# Substitutions in a nanobody against a Cavenderia SAM domain protein

Our target is a SAM domain-containing protein from Cavenderia fasciculata.

Target sequence: MYNAKTITEIASQSDFKRWSAKQVKEWATKEVQVREEYAQMLLDNDVDGESIAVFTEADFSKCGIVVAPAKKLYLAVQQLLIKQQQQQQQSLSHHSSSSRVNILSKATI

Starting nanobody, numbered sequentially along the chain: QVQLQESGGGLVQAGGSLRLSCAASGSITDDYSVTWYRQAPGKQREWVATMFDDGFLNYASSVEGRFTLSRDNAKNTVYLQMNSLKPEDTAVYYCNLDDDDEDYWGQGTQVTVSS

Predicted structure:
Amino acid sequence: MYNAKTITEIASQSDFKRWSAKQVKEWATKEVQVREEYAQMLLDNDVDGESIAVFTEADFSKCGIVVAPAKKLYLAVQQLLIKQQQQQQQSLSHHSSSSRVNILSKATI
Amino acid sequence: QVQLQESGGGLVQAGGSLRLSCAASGSITDDYSVTWYRQAPGKQREWVATMFDDGFLNYASSVEGRFTLSRDNAKNTVYLQMNSLKPEDTAVYYCNLDDDDEDYWGQGTQVTVSS
Repeated sequence: MYNAKTITEIASQSDFKRWSAKQVKEWATKEVQVREEYAQMLLDNDVDGESIAVFTEADFSKCGIVVAPAKKLYLAVQQLLIKQQQQQQQSLSHHSSSSRVNILSKATI
Repeated sequence: QVQLQESGGGLVQAGGSLRLSCAASGSITDDYSVTWYRQAPGKQREWVATMFDDGFLNYASSVEGRFTLSRDNAKNTVYLQMNSLKPEDTAVYYCNLDDDDEDYWGQGTQVTVSS
């Protein structure tokens, strides 16, 4: 469907909120490294990227995931959110979101 | 029956670049994903980067902006371009290929970054 996107274009968008539930499971297994059975519970509940972006620790537990991996998943999502916010701030700084001329001419006295 | 062949490791000075390859042969689908890990002596294996089956990319914070994944569909090869290398990047790099819930591992390639 959207296979026309290049790998580079997807990487430049770097938006975990667009992950499918299968990708969320894979992230949980490969990157967060919780046990497969807990990552499978996310897929079984159709938990996608939009879902984890707003999940609390208790929401992970409601999928059947026990306390420790639920907290680990929650903290890993907080890291994704922090990284995404940092990328947005860097992007705004890079292409002059306000077109401020004094930034470009700050040769400072 | 998938076999992975990693290559591209070596010795490089700090600030230098290397490109690692993870080449798959055998019967694989078009929907495989690739994950790179690294392991330095005396340390636990560390996640580095993932290319999902639809081409989405994710990088560890320690390598983001310096490392880039890419894919050559004709060769069933995923590349890890490593720029601005630091001594802290010294490790054996492993690729993991996941195809239809079957995990395959390469033997690893050594990357050594001298100061």

Every structure and outcome here comes from computation, not measurement.

## 1. V34T

We begin in CDR1, where the binder's V34 has no consistent contact with the target. We evaluate V34T, and it is predicted to bind more weakly than the baseline, our starting design. No reliable pose emerges. The contacts don't explain this, though a polar threonine may support the nanobody's fold less well.

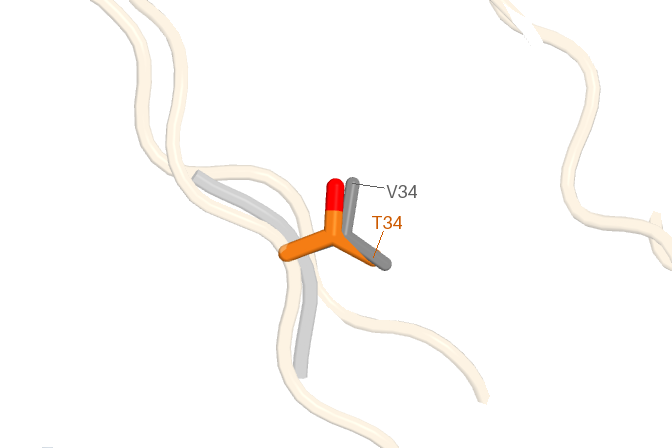
V34T, with no target residue near enough to draw; close-ups show old side chains in gray, new ones in orange and target residues in blue. These views use one predicted model apiece and draw its polar contacts as dashes; the text goes by what most predictions agree on, which may be fewer bonds.

## 2. F52M and D103Y

The binder's F52, in CDR2, rests against target W19, Q23 and E26, while D103, in CDR3, forms a salt bridge with target K30. The predicted outcome for F52M with D103Y is a loss against the baseline. The pose is uncertain. Tyrosine cannot replace the charge pairing, a plausible cost, but we can't separate the two substitutions.

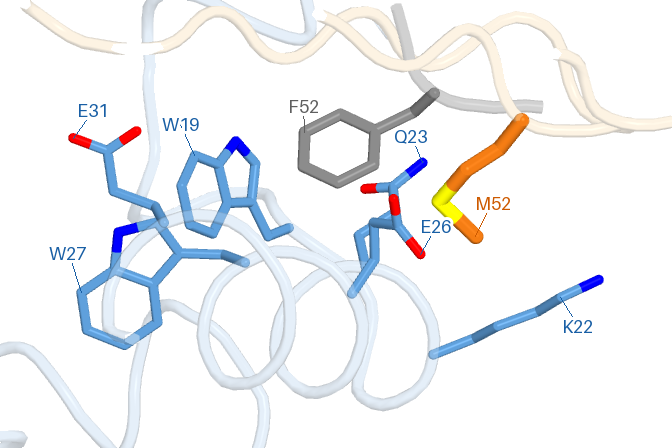
F52M beside target W19, Q23, E26 and W27.

## 3. L57R

In CDR2, the binder's L57 lies against target A11. Now consider L57R and its modelled consequence for complex formation: a large loss. We get no dependable pose. A long, charged arginine may be hard to accommodate beside that small nonpolar residue.

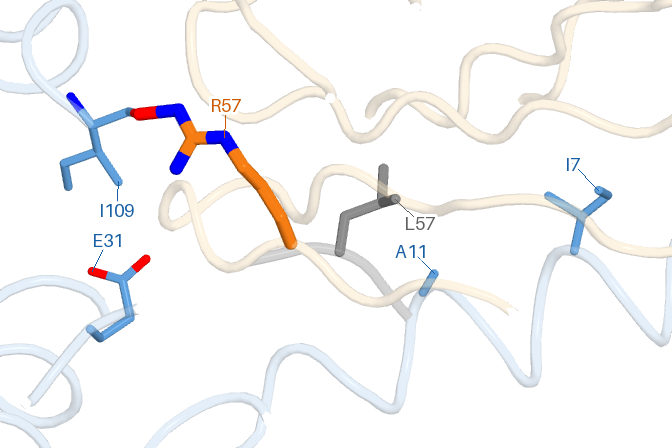
L57R near target I7 and A11.

## 4. S33I and F52N

The binder's S33, in CDR1, hydrogen-bonds to target E26, which F52 also covers along with W19 and Q23. With S33I and F52N, predicted affinity falls far below the baseline. The binder finds no convincing placement. Isoleucine lacks the hydroxyl and asparagine offers little nonpolar surface, so either could contribute.

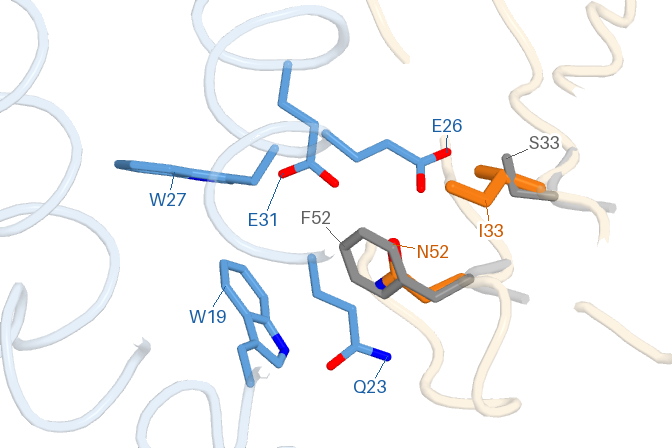
S33I and F52N laid onto the baseline pose, near target W19, Q23 and E26.

## 5. D98L and D103Y

Both of these CDR3 aspartates form salt bridges with target K30, and D98 also nestles against it. We evaluate D98L with D103Y, and expect weaker binding than the baseline. The pose is unresolved, perhaps because the lysine has lost its negatively charged partners.

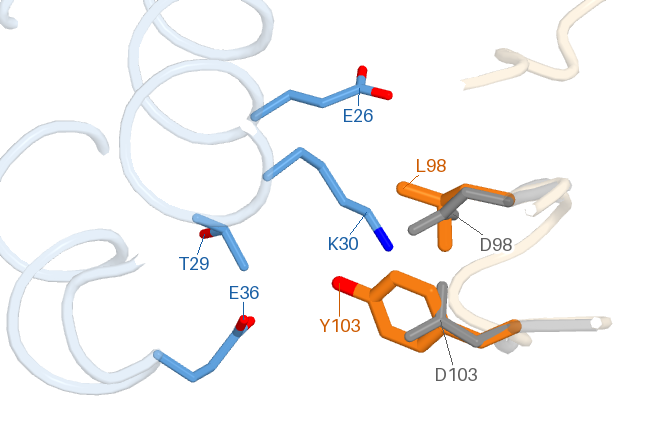
D98L and D103Y overlaid on the baseline pose, around target K30.

## 6. D98S

Next, D98S changes just one of the binder's partners for target K30. Against the baseline, the computed outcome is a large loss, with no trustworthy pose. This time the effect belongs to position 98. Neither small, polar serine nor nonpolar leucine has replaced aspartate successfully, which suggests that the charge matters.

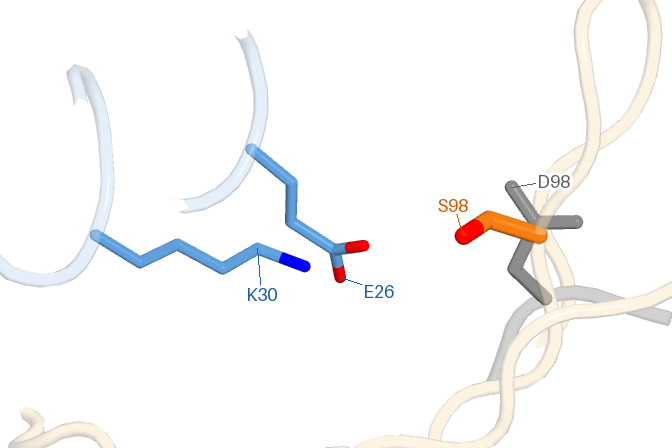
D98S beside target E26 and K30.

## 7. G55M

The binder's G55, in CDR2, only grazes target I7. What does G55M mean for complex formation? The prediction is a loss, and the pose is uncertain. So faint a contact explains little, but glycine allows backbone angles that methionine disfavors, and the loop may need them.

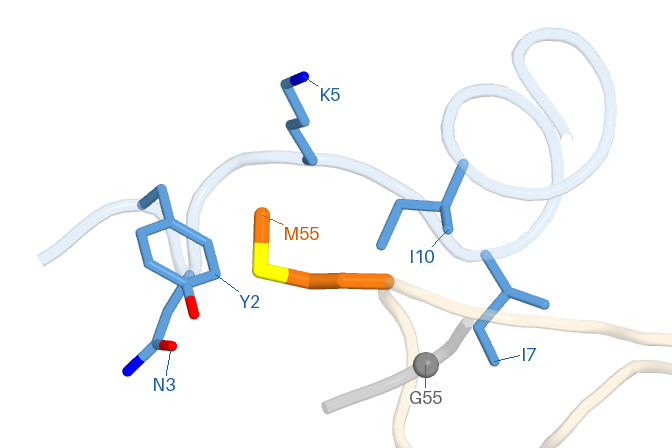
G55M placed on the baseline pose, near target K5, I7 and I10.

## 8. S33Q and D103S

We return to the binder's S33, hydrogen-bonded to target E26, and D103, paired with target K30. With S33Q and D103S, predicted affinity drops below the baseline. No clear pose appears. Each variant lacking D103 has lost ground, consistent with a useful salt bridge, although each also carries another substitution.

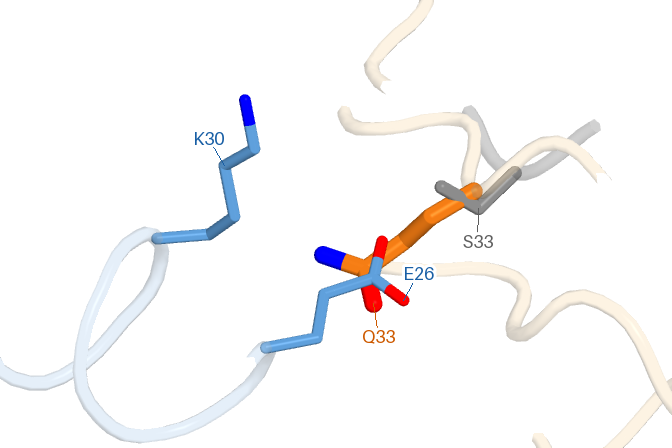
S33Q superimposed on the baseline pose, near target E26 and K30.

## 9. D53S, F56L and L57I

In CDR2, D53 brushes target Q23, F56 lies against target R18 and W19, and L57 meets target A11. We evaluate D53S, F56L and L57I together, and this binder is predicted to bind more strongly. All three carry into the new baseline.

S53 has no persistent contact, L56 settles against target S14, and I57 forms a backbone-to-backbone hydrogen bond with that same serine. The reshaped loop may sit more snugly here, but we can't credit any one substitution.

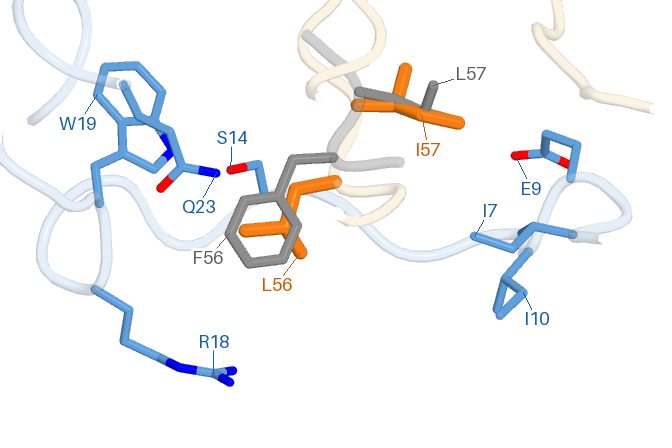
F56L and L57I near target S14, R18 and W19.

## 10. D31W, D54H and L56S

The binder's D31, in CDR1, has no stable contact, while D54 hydrogen-bonds to target Q23 and L56 leans on target S14. For D31W, D54H and L56S, the predicted outcome is a large loss against the baseline. The pose is unreliable. A disturbed hydrogen bond, reduced packing or the bulky tryptophan could each be responsible.

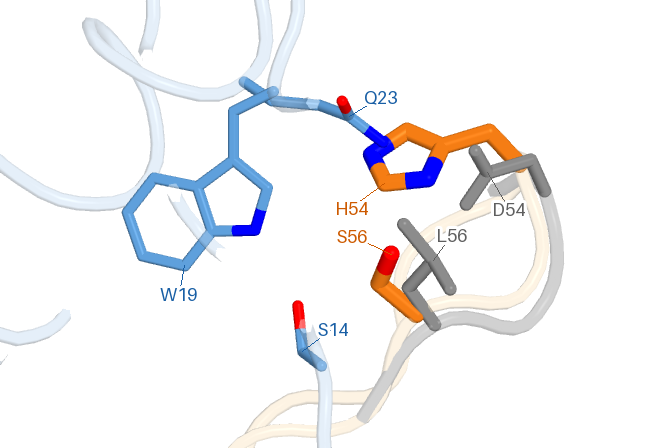
D54H and L56S laid onto the baseline pose, near target S14, W19 and Q23.

## 11. I57N

The binder's I57 bonds to target S14 through its backbone. Take I57N and its modelled consequence for complex formation: a gain, making this our baseline.

N57 keeps a backbone hydrogen bond to S14, and its side chain now bonds to that serine's backbone. A short amide seems well suited to reach this exposed main chain. Meanwhile, the binder's S33 loses its bond to target E26, so that contact appears dispensable here.

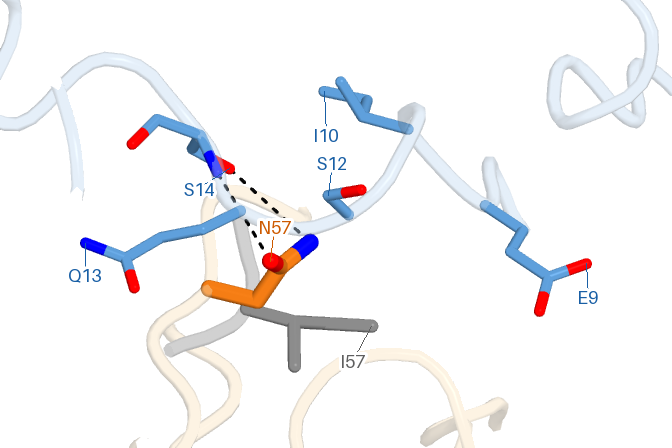
I57N beside target S12, Q13 and S14.

## 12. F52N and L56D

The binder's F52 covers target W19, Q23 and E26, and L56 now fits against target S14, R18 and W19. With F52N and L56D, predicted affinity is far lower than the baseline's.

The binder adopts a different pose. N52 hydrogen-bonds to target E26, and D56 makes no lasting contact. The new bond probably cannot repay the loss of nonpolar packing around W19.

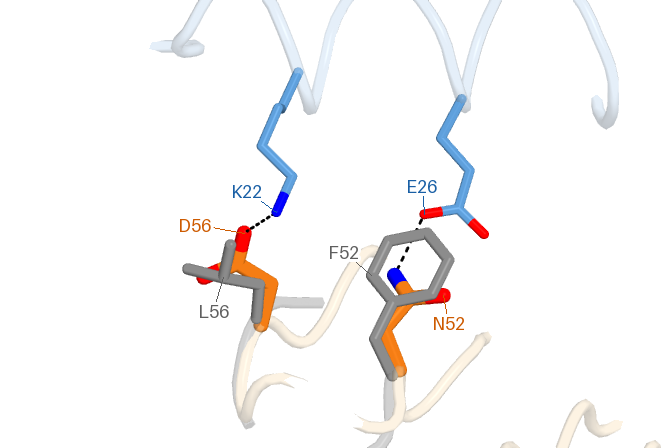
F52N and L56D, with the old binder laid onto the new pose, near target K22 and E26.

## 13. N57Q and Y59D

In CDR2, N57 hydrogen-bonds with target S14, and the backbone of Y59 bonds to target K83. We evaluate N57Q with Y59D, and predict much weaker binding than the baseline.

The pose shifts. The backbone of Q57 bonds to target Q23, while D59 only skims target Q13 and E31. The binder's Y37 and W47 now press on target K30, and its T50 bonds to target E26. However, Y37 loses its bond to the K30 backbone, F52 leaves W19, and D54 loses its bond to Q23. The new contacts seem a poor trade, whichever substitution drives the movement.

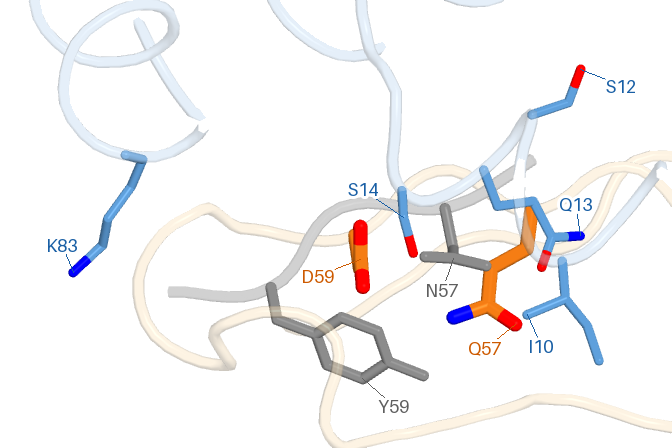
N57Q and Y59D near target Q13, S14 and K83.

## 14. D30Q, N58Y and Y59E

In CDR1, D30 lightly touches target N3 and K5. In CDR2, N58 hydrogen-bonds to target Q13, E31 and K83 and rests on W19, while Y59 has its backbone bond to K83. For D30Q, N58Y and Y59E, the computed outcome is a loss against the baseline.

Q30 has no regular contact, E59 keeps the backbone bond, and Y58 lies against target W19, W27 and E31. The binder's M51 gains contact with target A11, and its G55 and L56 with target S12, but N57 loses its bond to the S14 backbone. The added packing may not make up for the hydrogen bonds lost at 57 and 58.

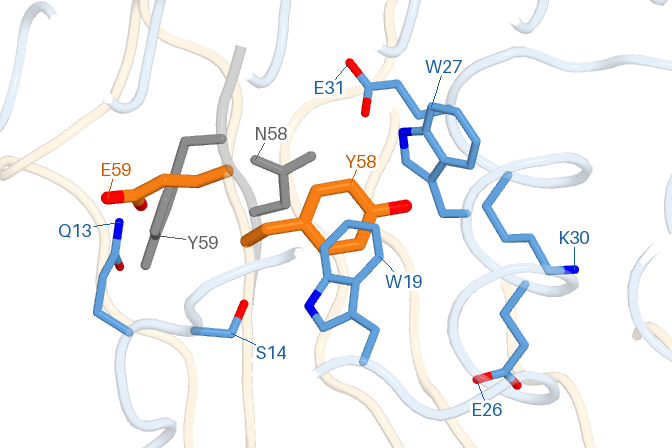
N58Y and Y59E near target Q13, W19, W27 and E31.

## 15. F52G

F52G removes the binder side chain that spans target W19, Q23 and E26. Its predicted consequence for complex formation is a large loss, with no credible pose. Because this substitution stands alone, we can infer that position 52 needs bulk, although glycine may also loosen the loop.

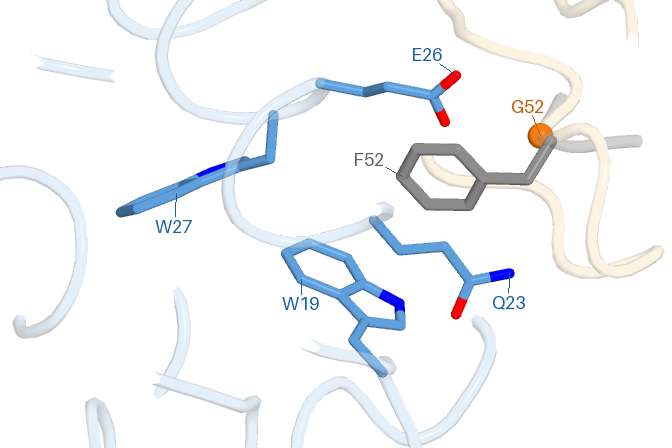
F52G overlaid on the baseline pose, near target W19, Q23, E26 and W27.

## 16. F52M and N58R

The binder's F52 and N58 both touch target W19, with F52 also against Q23 and E26, and N58 bonded to Q13, E31 and K83. With F52M and N58R, predicted affinity rises above the baseline, and we keep both.

The pose shifts. M52 fits against target Q23, E26 and W27, while R58 lies on target W19 and forms a salt bridge with E31. The binder's framework Y37 and R45 engage target Q33, and its S53 backbone bonds to target E26. N57 lets go of S14, and Y59 of K83.

Arginine plausibly supplies both packing and charge, with flexible methionine fitting alongside. Methionine also appeared in a losing variant with D103Y, so we can't credit it alone.

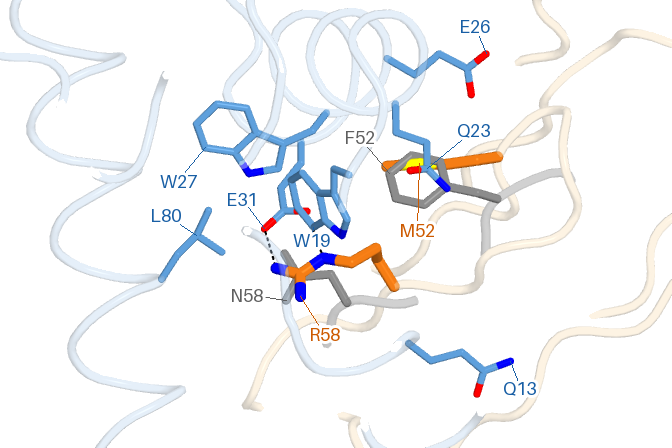
F52M and N58R among target W19, Q23, E26, W27 and E31.

## 17. M52F, D54N and R58S

The binder's M52 touches target Q23, E26 and W27, D54 touches and hydrogen-bonds to Q23, and R58 engages W19 and E31. We evaluate M52F, D54N and R58S, and expect far weaker binding than the baseline. No firm pose emerges. Phenylalanine served earlier baselines, so suspicion falls on the loss of arginine or aspartate, though neither is isolated.

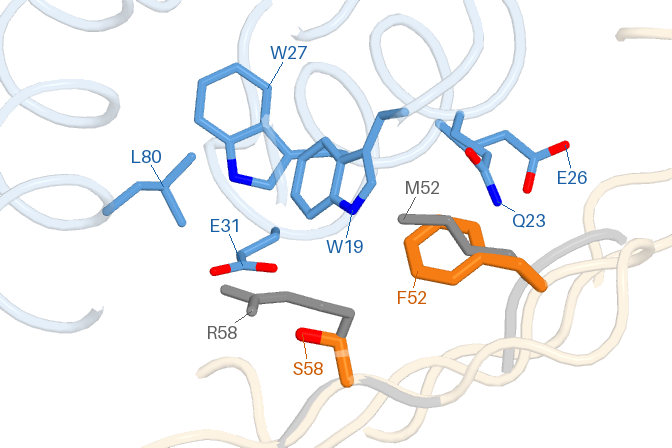
M52F and R58S laid onto the baseline pose, near target W19, W27 and E31.

## What this target wants

Our best design is variant 16, carrying F52M, D53S, F56L, L57N and N58R relative to the start. It is predicted to bind far better, with a confidently modelled interface.

Final sequence: QVQLQESGGGLVQAGGSLRLSCAASGSITDDYSVTWYRQAPGKQREWVATMMSDGLNRYASSVEGRFTLSRDNAKNTVYLQMNSLKPEDTAVYYCNLDDDDEDYWGQGTQVTVSS

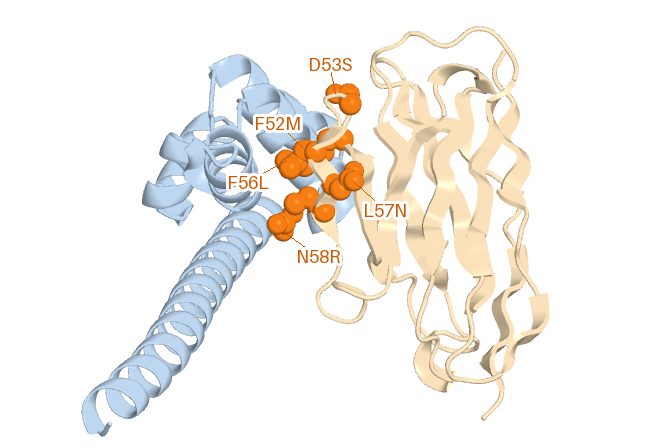
The final complex, with the target pale blue, the binder pale orange and side chains that differ from the start as orange spheres.

The predictions favor acidic CDR3 residues around target K30: aspartate at binder position 98 and, less certainly, at 103. The binder's T35, Y37 and N96 complete that site.

Around target W19, Q23 and W27, they favor substantial nonpolar side chains at binder positions 52 and 56, here methionine and leucine. Arginine at 58 pairs with target E31, S53 bonds to target E26, and D54 bonds to target Q23. Asparagine helps at 57, though its bonds to target S14 are absent from the final pose.

The framework contributes too, with R45 on target Q33, W47 on E31 and E64 on K83. The binder's D31 and D101 pair with target K22 and K25 respectively, although D101 also sits near the like-charged E36.

The predictions argue against removing the charges around target K30, and against small or polar residues at binder positions 52 and 56, though 56 never changes alone. They also disfavor arginine at 57, threonine at 34 and methionine at 55.